The binder, an antibody Fv, covered a largely helical surface of a bacterial enzyme, 2-amino-4-hydroxy-6-hydroxymethyldihydropteridine pyrophosphokinase, where nonpolar side chains lay among charged ones. All structures and effects on binding described here were computed, and none was measured.

Target sequence: MEIAYIGVGSNIGPEENISNALRLLASSLSVTGISPFYRSKAVGTVDQPDFVNGVFRIRTGISARKLKFNVLRGIEDRLGRVRNADKNAPRTIDLDLLLYGELILQAADLTLPDPELTHYPFVGVPLKELEPTLRVPGTGKLLNEIFPLSPDAYDLVLLSDFTDGLRIIR

Starting design: VH: QVQLVQSGAEVKKPGSSVKVSCKVSGGSLDGYANNWVRQAPGQGLEWMGRIVLFFEKINYAQKFQGRVTITADESTSTAYMELSSLRSEDTAVYYCARDDLFEEGEIWGQGTMVTVSS VL: DIQMTQSPSSLSASVGDRVTITCQASQDISQLLNWYQHKPGKAPNLLISDGIYRQTGVPSRFSGSGSGTHFTFTISSLQPEDIATYYCQHYQTTAPDTFGQGTKLEIK

Backbone model:
């Protein structure tokens, strides 16, 4: 059994789609933690809806590749994600494998730890709050060393009622 | 113990259809990828299609697109594969197989011989 | 659909020999490739997943390597019980699968 962290994002019906993703994950895998969820501005095209982002912690016995390519991708497809050339297009749901135990992996289709974890506050800040003592594998750094500021300094707006609702679903 | 039990052998005329059933004994269809694979005499394994109820997803091999229909009945824990417009080269043993989505595990049915002859 | 080309289509080897089977995909499939053993009268048996991961209970003489379009399956020291037909398979639960045509392995 390993502990994995799933980055969650949506900007089409995000409250419904994120809740549905959680119900699907929780029906089959042990969801052991839910970070605070935040609203942020979409990257790229300026006329897109805001994103809602957070992190789920899970416990799993399947491999990182089976988790990413079979489970997470399967849930994304079921929830109506359309994959197209515009990687910044609006999305019903993104489920990204951020960490899988202490695994360090560099492959063309899977990099662990996910580089977005240390690059984007909308990924790193929720994870920091879920796991304040976690050191990023390979770097040895705490997330608080990478993202030391309060969420509002990163233009992240806490969705406390939504976050509480997710924790009840779990 | 969980088993996949398939319907019995069938003899069919060219141009007709066949529907093979695959019942999960002692379990359910949910949480699994349910595949159909055939093997014609003297030939290799040939993947035909898959239904994954948990993801609400069905995929078919291009070769069978338009002739194959895969369905499932959750109330009876039974998957079905229907192949239409049968030809003599469709004579084969048809297998159902399931792969666990969330744990390791793969189970195969006993196979169903379908013979297409005039 | 992705085409999978196995080589050779058949081969004979002696007990203790090293056996190598190759599989080539028509496009980059990363490591999304399985190796199966199929013996007459039995269900196919998954030996190697994701190109390199040996399944539980599979003897260490079986191994896989490769990524992208070129994959290799090896039996380091052939045993009598290894007589079977071997298949590579491209797999993904959200996309069509494809088997290679198979490699029939016999003991001399």
């Amino acid at each position: 059994m390993e502990i994995a962290y799933i980055g969650v994002g949506s900007n089409i019906g995000p409250e419904e789609n994120i809740s549905n993703a959680l119900r699907l994950l929780a029906s089959s895998l042990s969801v052991t933690g839910i970070s605070p969820f935040y609203r942020s501005k979409a990257v790229g095209t300026v006329d897109q809806p805001d994103f809602v982002n957070g992190v789920f912690r899970i416990r799993t016995g399947i491999s990182a590749r089976k988790l990413k390519f079979n489970v997470l991708r399967g849930i994304e497809d079921r929830l109506g994600r359309v994959r197209n050339a515009d990687k910044n297009a609006p999305r019903t749901i993104d489920l990204d494998l951020l960490l899988y135990g202490e695994l360090i992996l560099q492959a063309a289709d899977l990099t662990l730890p996910d580089p977005e974890l240390t690059h984007y506050p909308f990924v790193g800040v929720p994870l920091k709050e879920l796991e304040p003592t976690l050191r990023v594998p390979g770097t040895g750094k705490l997330l608080n060393e990478i993202f030391p500021l309060s969420p509002d300094a990163y233009d992240l707006v806490l969705l406390s009622d939504f976050t509480d609702g997710l924790r009840i679903i779990r | 113990q969980v088993q996949l039990v398939q319907s019995g052998a069938e003899v069919k005329k060219p141009g007709s259809s066949v529907k093979v059933s695959c019942k999960v004994s002692g379990g359910s269809l949910d949480g699994y990828a349910n595949n159909w694979v055939r093997q014609a005499p003297g030939q290799g394994l040939e993947w035909m299609g898959r239904i994954v109820l948990f993801f609400e997803k069905i995929n078919y091999a291009q070769k069978f697109q338009g002739r194959v229909t895969i369905t499932a009945d959750e109330s009876t824990s039974t998957a079905y594969m229907e192949l239409s417009s049968l030809r003599s080269e469709d004579t084969a043993v048809y297998y159902c197989a399931r792969d666990d989505l969330f744990e390791e595990g793969e189970i195969w049915g006993q196979g169903t011989m379908v013979t297409v002859s005039s | 659909d992705i085409q999978m080309t196995q080589s050779p289509s058949s081969l004979s080897a002696s007990v203790g020999d090293r056996v190598t089977i190759t599989c080539q995909a028509s496009q980059d499939i990363s490591q999304l490739l399985n190796w199966y053993q199929h013996k007459p009268g039995k269900a196919p048996n998954l030996l190697i997943s994701d190109g390199i991961y040996r399944q539980t209970g599979v003897p260490s003489r079986f191994s896989g390597s490769g990524s992208g379009t070129h994959f290799t399956f090896t039996i380091s020291s052939l045993q009598p019980e290894d007589i079977a037909t071997y298949y590579c398979q491209h797999y993904q639960t959200t996309a069509p699968d494809t088997f290679g045509q198979g490699t029939k392995l016999e003991i001399k």

Numbering runs sequentially along each chain rather than by an antibody scheme. H: and L: mark the binder's heavy and light chains, and unprefixed residues belong to the target.

At the start, H:Phe54, H:Phe55 and H:Phe102 lay against a patch including Leu24, Leu29, Val71 and Gly74. H:Glu56 formed a salt bridge with Arg78, and the CDR-H3 backbone hydrogen-bonded to Lys66. The light chain covered Arg65, Phe69, Asn70, Asp77 and Asp109. The starting design served as the first lead.

## Design 1: CDR-H2 and CDR-L3

The H:L53I, H:F54Y, L:T94Y variant lost much of its predicted affinity. H:Leu53 had grazed Arg78, H:Phe54 had rested on Leu24 with its backbone bonded to Arg78, and L:Thr94 had met Asp77. The variant could not be placed reliably. A hydroxyl may be unwelcome beside nonpolar Leu24, but no mutation was isolated.

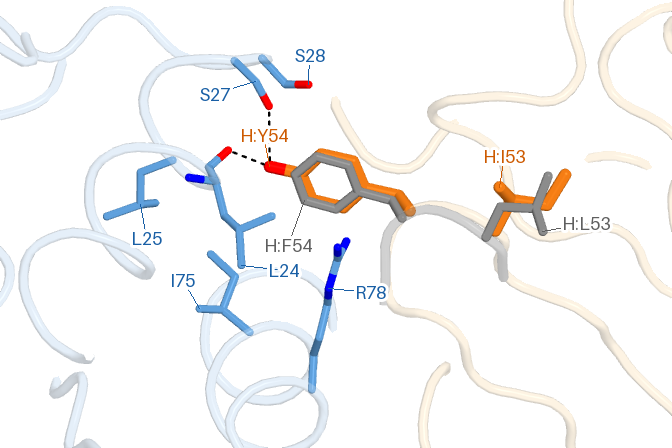
H:F54Y and H:L53I near Leu24, Ile75 and Arg78, with old side chains gray, new ones orange and target residues blue. The close-ups each come from a single predicted structure, whose polar contacts are dashed; the text follows the consensus of the predictions, so the two can differ.

## Design 2: CDR-H2 and CDR-L3

For the H:E56G, L:Q92D, L:T93F variant, the predicted affinity declined. Glycine gave up H:Glu56's salt bridge to Arg78, a plausible cost. L:Asp92 stayed marginal, as the glutamine had been, while L:Phe93 added Lys66 to the threonine's Asn70 contact. Elsewhere, L:Ser30 lost its hydrogen bond to Arg65.

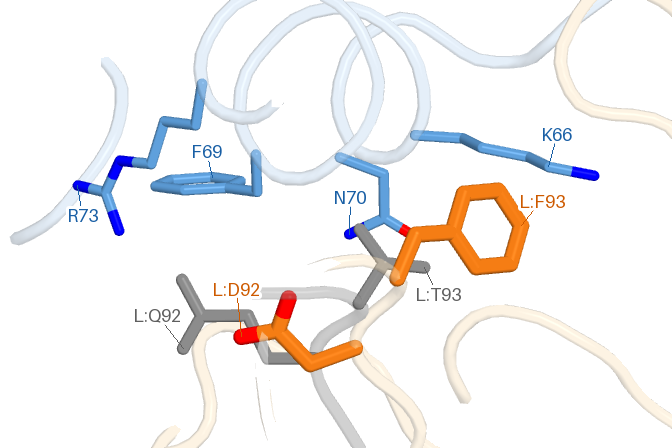
L:T93F and L:Q92D beside Lys66, Phe69, Asn70 and Arg73.

## Design 3: CDR-H1

Computed against the current lead, H:G31N was positive for binding. The glycine had made no consistent contact, whereas asparagine hydrogen-bonded to Ser28. Its amide probably supplied the reach and polarity to engage that hydroxyl. This design became the current lead.

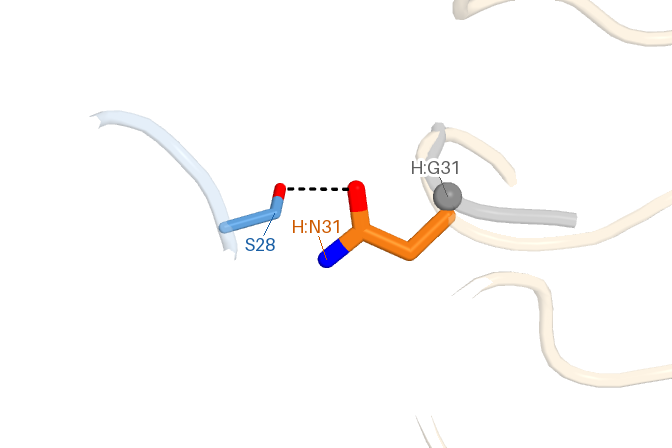
H:G31N next to Ser28.

## Design 4: CDR-H1, CDR-H3 and CDR-L3

The H:N31E, H:E103P, L:T93G variant suffered a large loss of modelled affinity. The replaced residues had provided the Ser28 hydrogen bond, a backbone bond to Lys66 and packing against Asn70, respectively. No dependable binding geometry emerged, so their separate effects could not be read.

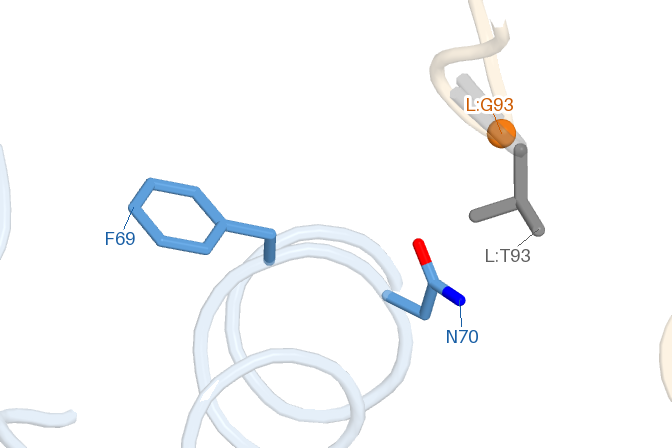
L:T93G near Phe69 and Asn70, with the variant laid onto the earlier design's pose.

## Design 5: CDR-H3

With H:L101Y, the expected affinity fell sharply. The leucine had only brushed Ile62, Lys66 and Val71, yet tyrosine left the complex without a credible arrangement. Light contact evidently did not mean spare room: the larger, rigid ring may have crowded the target or distorted the loop.

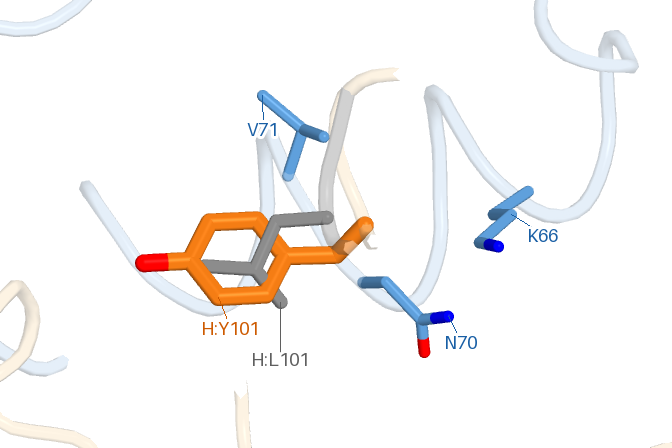
H:L101Y among Lys66, Asn70 and Val71.

## Design 6: CDR-H2

The computed outcome for H:F55L was about flat for binding. Phenylalanine had spanned Asn70, Val71, Gly74 and Ile75. Leucine kept only the last two but gained a backbone hydrogen bond to Arg81, while contacts from H:Glu104 to Ile62 and L:Thr93 to Asn70 lapsed. A smaller hydrophobe apparently sufficed, though the current lead kept phenylalanine.

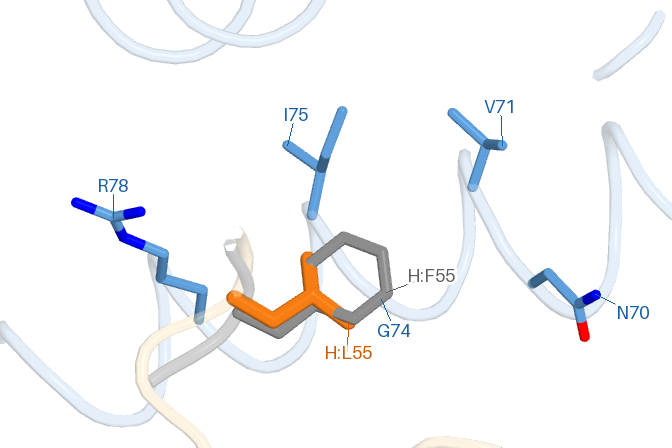
H:F55L with Asn70, Val71, Gly74, Ile75 and Arg78.

## Design 7: CDR-H2, CDR-H3 and CDR-L1

The H:E56F, H:L101P, L:Q31F variant was predicted to bind far more weakly, and its placement was uncertain. It removed the carboxylate paired with Arg78, put proline in the loop near Lys66, and replaced the glutamine against Arg65 with a bulky ring. Any of these could have contributed.

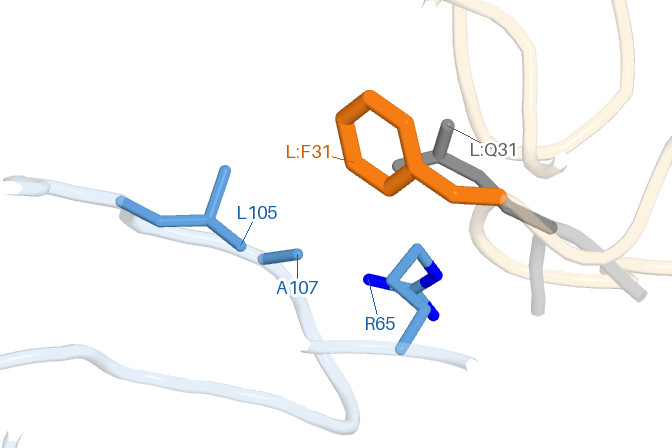
L:Q31F near Arg65, Leu105 and Ala107.

## Design 8: CDR-H3

For H:E103P alone, the modelled affinity dropped steeply. The glutamate had bonded to Lys66 through its backbone, and with proline no trustworthy complex formed. Proline restricts backbone angles and lacks an amide hydrogen, so it probably disturbed the loop's shape. This mutation could by itself account for the result of design 4.

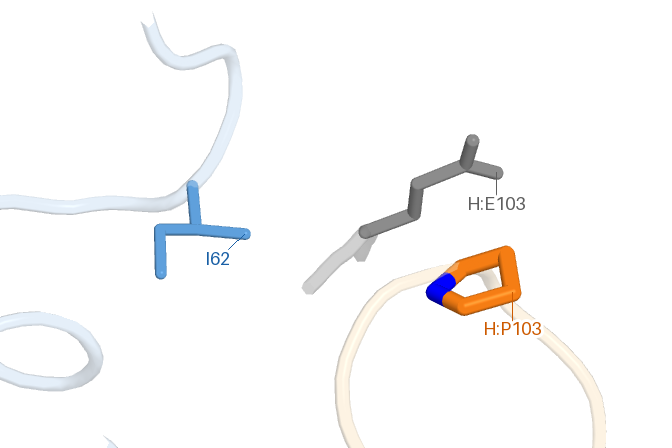
H:E103P close to Ile62.

## Design 9: the light-chain loops

Computed against the current lead, L:L32A, L:D50P and L:T93L together were negative for binding. Alanine lost L:Leu32's contact with Phe69, while L:Pro50 still lay against Arg65. L:Leu93 stayed on Asn70 and added a backbone hydrogen bond to it. Uncovering Phe69 may have cost more than that bond returned, although H:Glu104 also left Ile62.

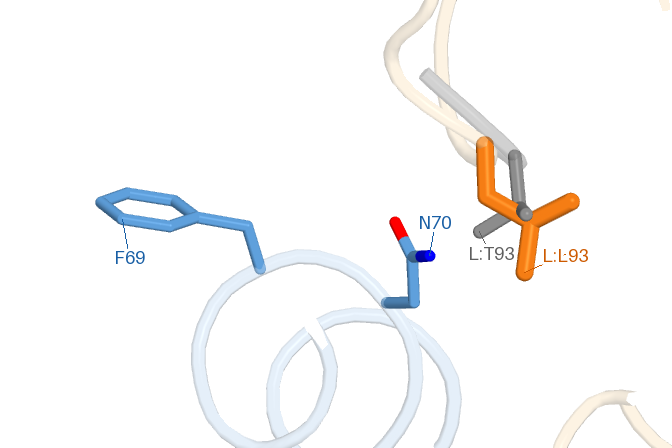
L:T93L beside Phe69 and Asn70.

## Design 10: CDR-L1

The L:Q31G variant roughly kept its predicted affinity. Glycine only skimmed Arg65, where glutamine had packed, and L:Asp50 lost its Arg65 contact too. However, L:Ser30 gained a backbone bond to Arg65 and reached Phe69, while L:Asp28 came near the like-charged Asp109. Gains and losses seemed to cancel, and the current lead was retained.

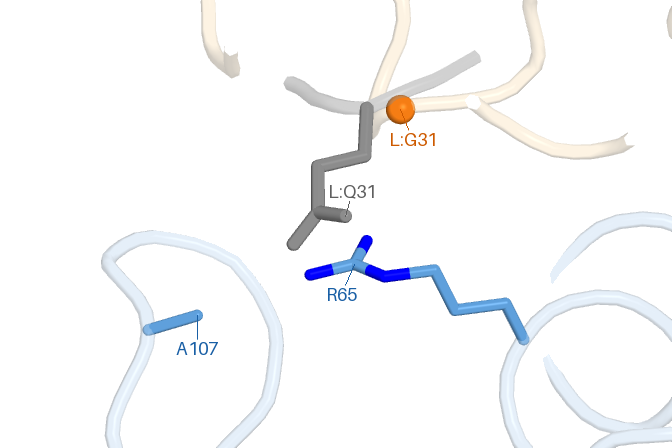
L:Q31G near Arg65 and Ala107.

## Design 11: CDR-H1, CDR-H3 and CDR-L3

For the H:N31S, H:E104G, L:T94D variant, the expected affinity declined. The shorter serine no longer engaged Ser28. Glycine surrendered H:Glu104's hydrogen bond to the Ser63 backbone and most of its contact with Ile62. L:Asp94 lost the threonine's faint contacts, perhaps repelled by Asp77. H:Asp100's backbone bond to Lys66 also disappeared, so the cost may have been shared.

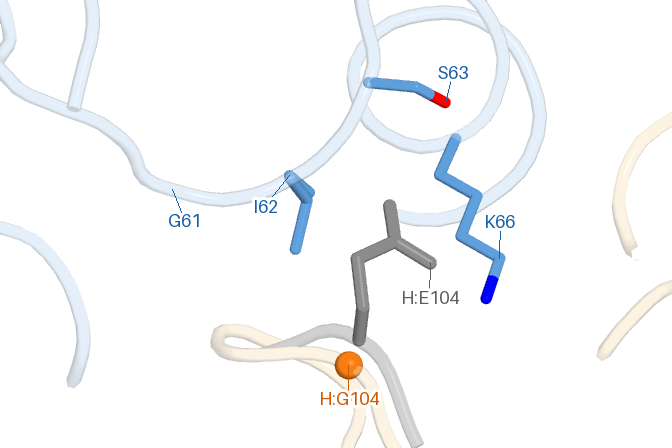
H:E104G alongside Gly61, Ile62, Ser63 and Lys66.

## Design 12: CDR-H2, CDR-L1 and CDR-L2

The combination of H:F55K, L:S30R and L:Y53H was computed to be strongly negative for binding and yielded no convincing pose. L:Ser30 had hydrogen-bonded to Arg65 and Asp109, and L:Tyr53 had scarcely reached Arg65. Lysine put a charge where H:Phe55 had covered Val71 and Ile75. That seemed a poor match for a site accepting phenylalanine or leucine, but it was not tested alone.

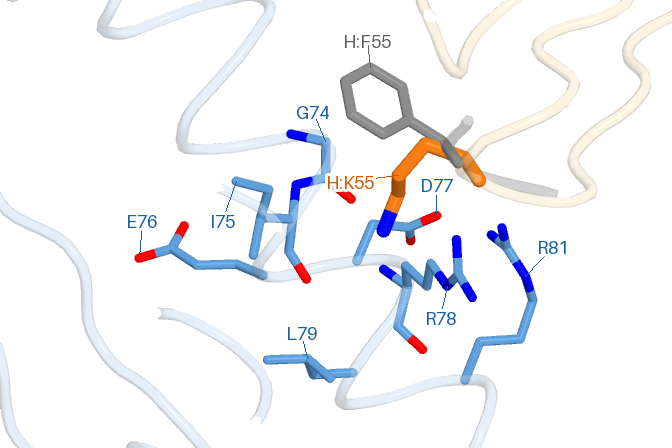
H:F55K near Gly74, Ile75, Asp77 and Arg78, with the variant laid onto the earlier design's pose.

## Design 13: CDR-H2, CDR-L1 and CDR-L3

The H:K57S, L:S30K, L:D97S variant gained predicted affinity. H:Ser57 gave up the lysine's salt bridge to Asp77. L:Lys30 traded the serine's hydrogen bonds for packing against Ala108 and Asp109, whose negative charge may have suited it. L:Ser97, like the aspartate, made no lasting contact.

Elsewhere, H:Leu101 engaged Asn70 through packing and a backbone bond, H:Phe54 moved from Leu24 to Ser28, and H:Asn31 lost its Ser28 bond. No single change clearly explained the gain. All three mutations entered the current lead.

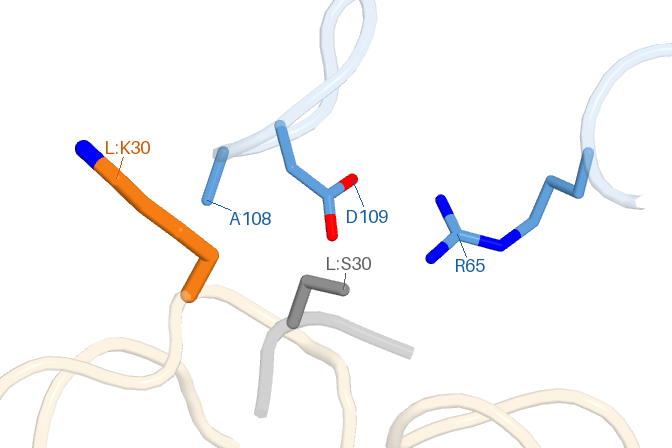
L:S30K with Arg65, Ala108 and Asp109.

## Design 14: CDR-L3

For L:T93F alone, the modelled affinity declined. Threonine had hydrogen-bonded to Asn70; phenylalanine did so through its backbone and leaned against Lys66 and Asn70. The binder shifted, restoring the contacts of H:Asn31 with Ser28 and H:Phe54 with Leu24, but costing H:Phe55 its packing against Asn70 and H:Leu101 its bond there. With these neighbors, the ring may have fitted only at the heavy chain's expense.

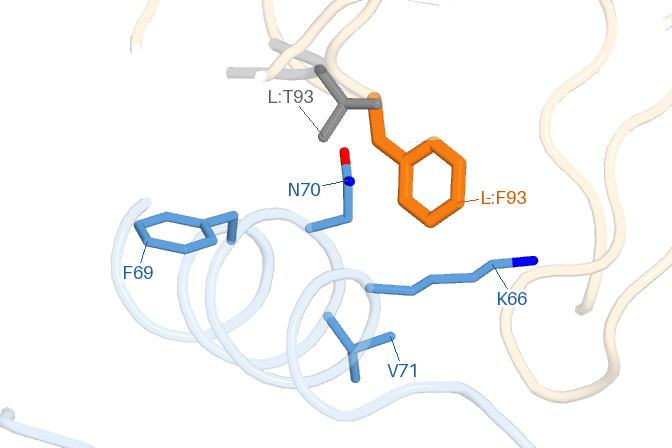
L:T93F among Lys66, Phe69, Asn70 and Val71.

## Design 15: CDR-L1 and CDR-L3

Computed against the current lead, L:Q31G, L:Q92L and L:T93F together were positive for binding. Glycine dropped L:Gln31's hydrogen bonds to Ala108 and Asp109. L:Leu92 lightly met Phe69 and Asn70, where glutamine had grazed Arg73, and L:Phe93 lay against Asn70 with a backbone bond to it.

The binder shifted here too: H:Asn31 regained Ser28 and H:Phe54 reached Leu24 and Ile75, while H:Asp99 and H:Asp100 lost their bonds to Lys66. Since L:T93F alone had lowered predicted affinity, and L:Q31G had been neutral in an earlier lead, the gain probably came from L:Q92L or from the combination. This design became the current lead.

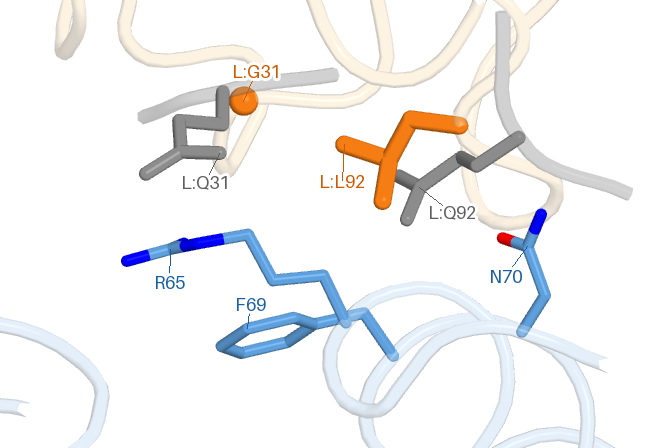
L:Q31G and L:Q92L near Arg65, Phe69 and Asn70, with the old binder laid onto the new pose.

## Design 16: CDR-H2, CDR-L2 and CDR-L3

The H:L53F, L:D50P, L:L92I variant lost a great deal of predicted affinity. H:Phe53 and L:Ile92 remained peripheral, like the leucines they replaced. Proline removed L:Asp50's hydrogen bond to Ser63 and its contact with Lys66, the clearest local loss. H:Phe102 also lost its backbone bond to Gly61. A few contacts were gained elsewhere, and the cause was not isolated.

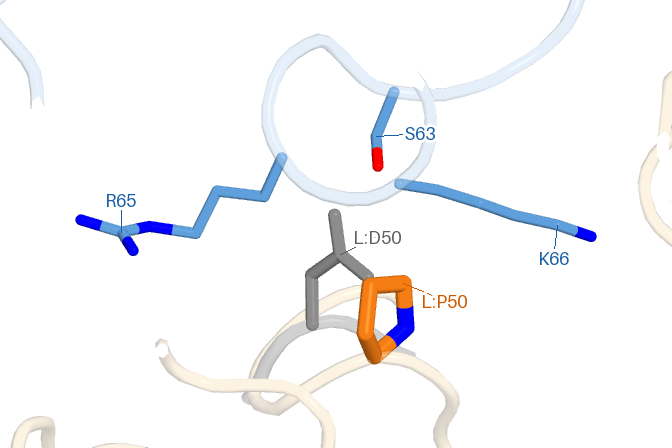
L:D50P beside Ser63, Arg65 and Lys66.

## What the predictions favored

Design 15 was the best overall, with a confidently modelled interface and far better predicted binding than the start. It carried H:G31N, H:K57S, L:S30K, L:Q31G, L:Q92L, L:T93F and L:D97S.

Final design: VH: QVQLVQSGAEVKKPGSSVKVSCKVSGGSLDNYANNWVRQAPGQGLEWMGRIVLFFESINYAQKFQGRVTITADESTSTAYMELSSLRSEDTAVYYCARDDLFEEGEIWGQGTMVTVSS VL: DIQMTQSPSSLSASVGDRVTITCQASQDIKGLLNWYQHKPGKAPNLLISDGIYRQTGVPSRFSGSGSGTHFTFTISSLQPEDIATYYCQHYLFTAPSTFGQGTKLEIK

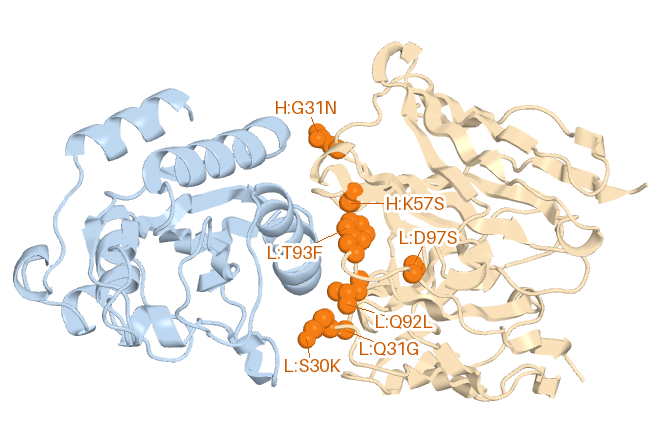
The whole final complex, with the target pale blue, the binder pale orange and side chains that differ from the start as orange spheres.

The predictions favored hydrophobic cover for the nonpolar patch: H:Phe54 on Leu24 and Ile75, H:Phe55 on Val71 and Gly74, and H:Phe102 on Leu29 and Val71. Leucine was tolerated at H:55. Acidic side chains suited the basic residues, with H:Glu56 pairing with Arg78, and H:Glu104 and L:Asp50 flanking Lys66. A neutral amide at H:31, facing Ser28, gave the only gain traced to a single mutation, although design 13 improved without that bond.

On the light chain, the favored arrangement put L:Lys30 against Phe69 and Asp109, L:Leu32 against Arg65 and Lys66, and the backbones of L:Tyr91 and L:Phe93 on Asn70. Phenylalanine at L:93 was favored only alongside L:Gly31 and L:Leu92. Like charges remained close, L:Asp28 to Asp109 and L:Lys30 to Arg73.

The predictions argued most directly against tyrosine at H:101 and proline at H:103. Less conclusively, because these came in combinations, they discouraged lysine at H:55, proline at L:50, and removing the acid at H:56 or H:104.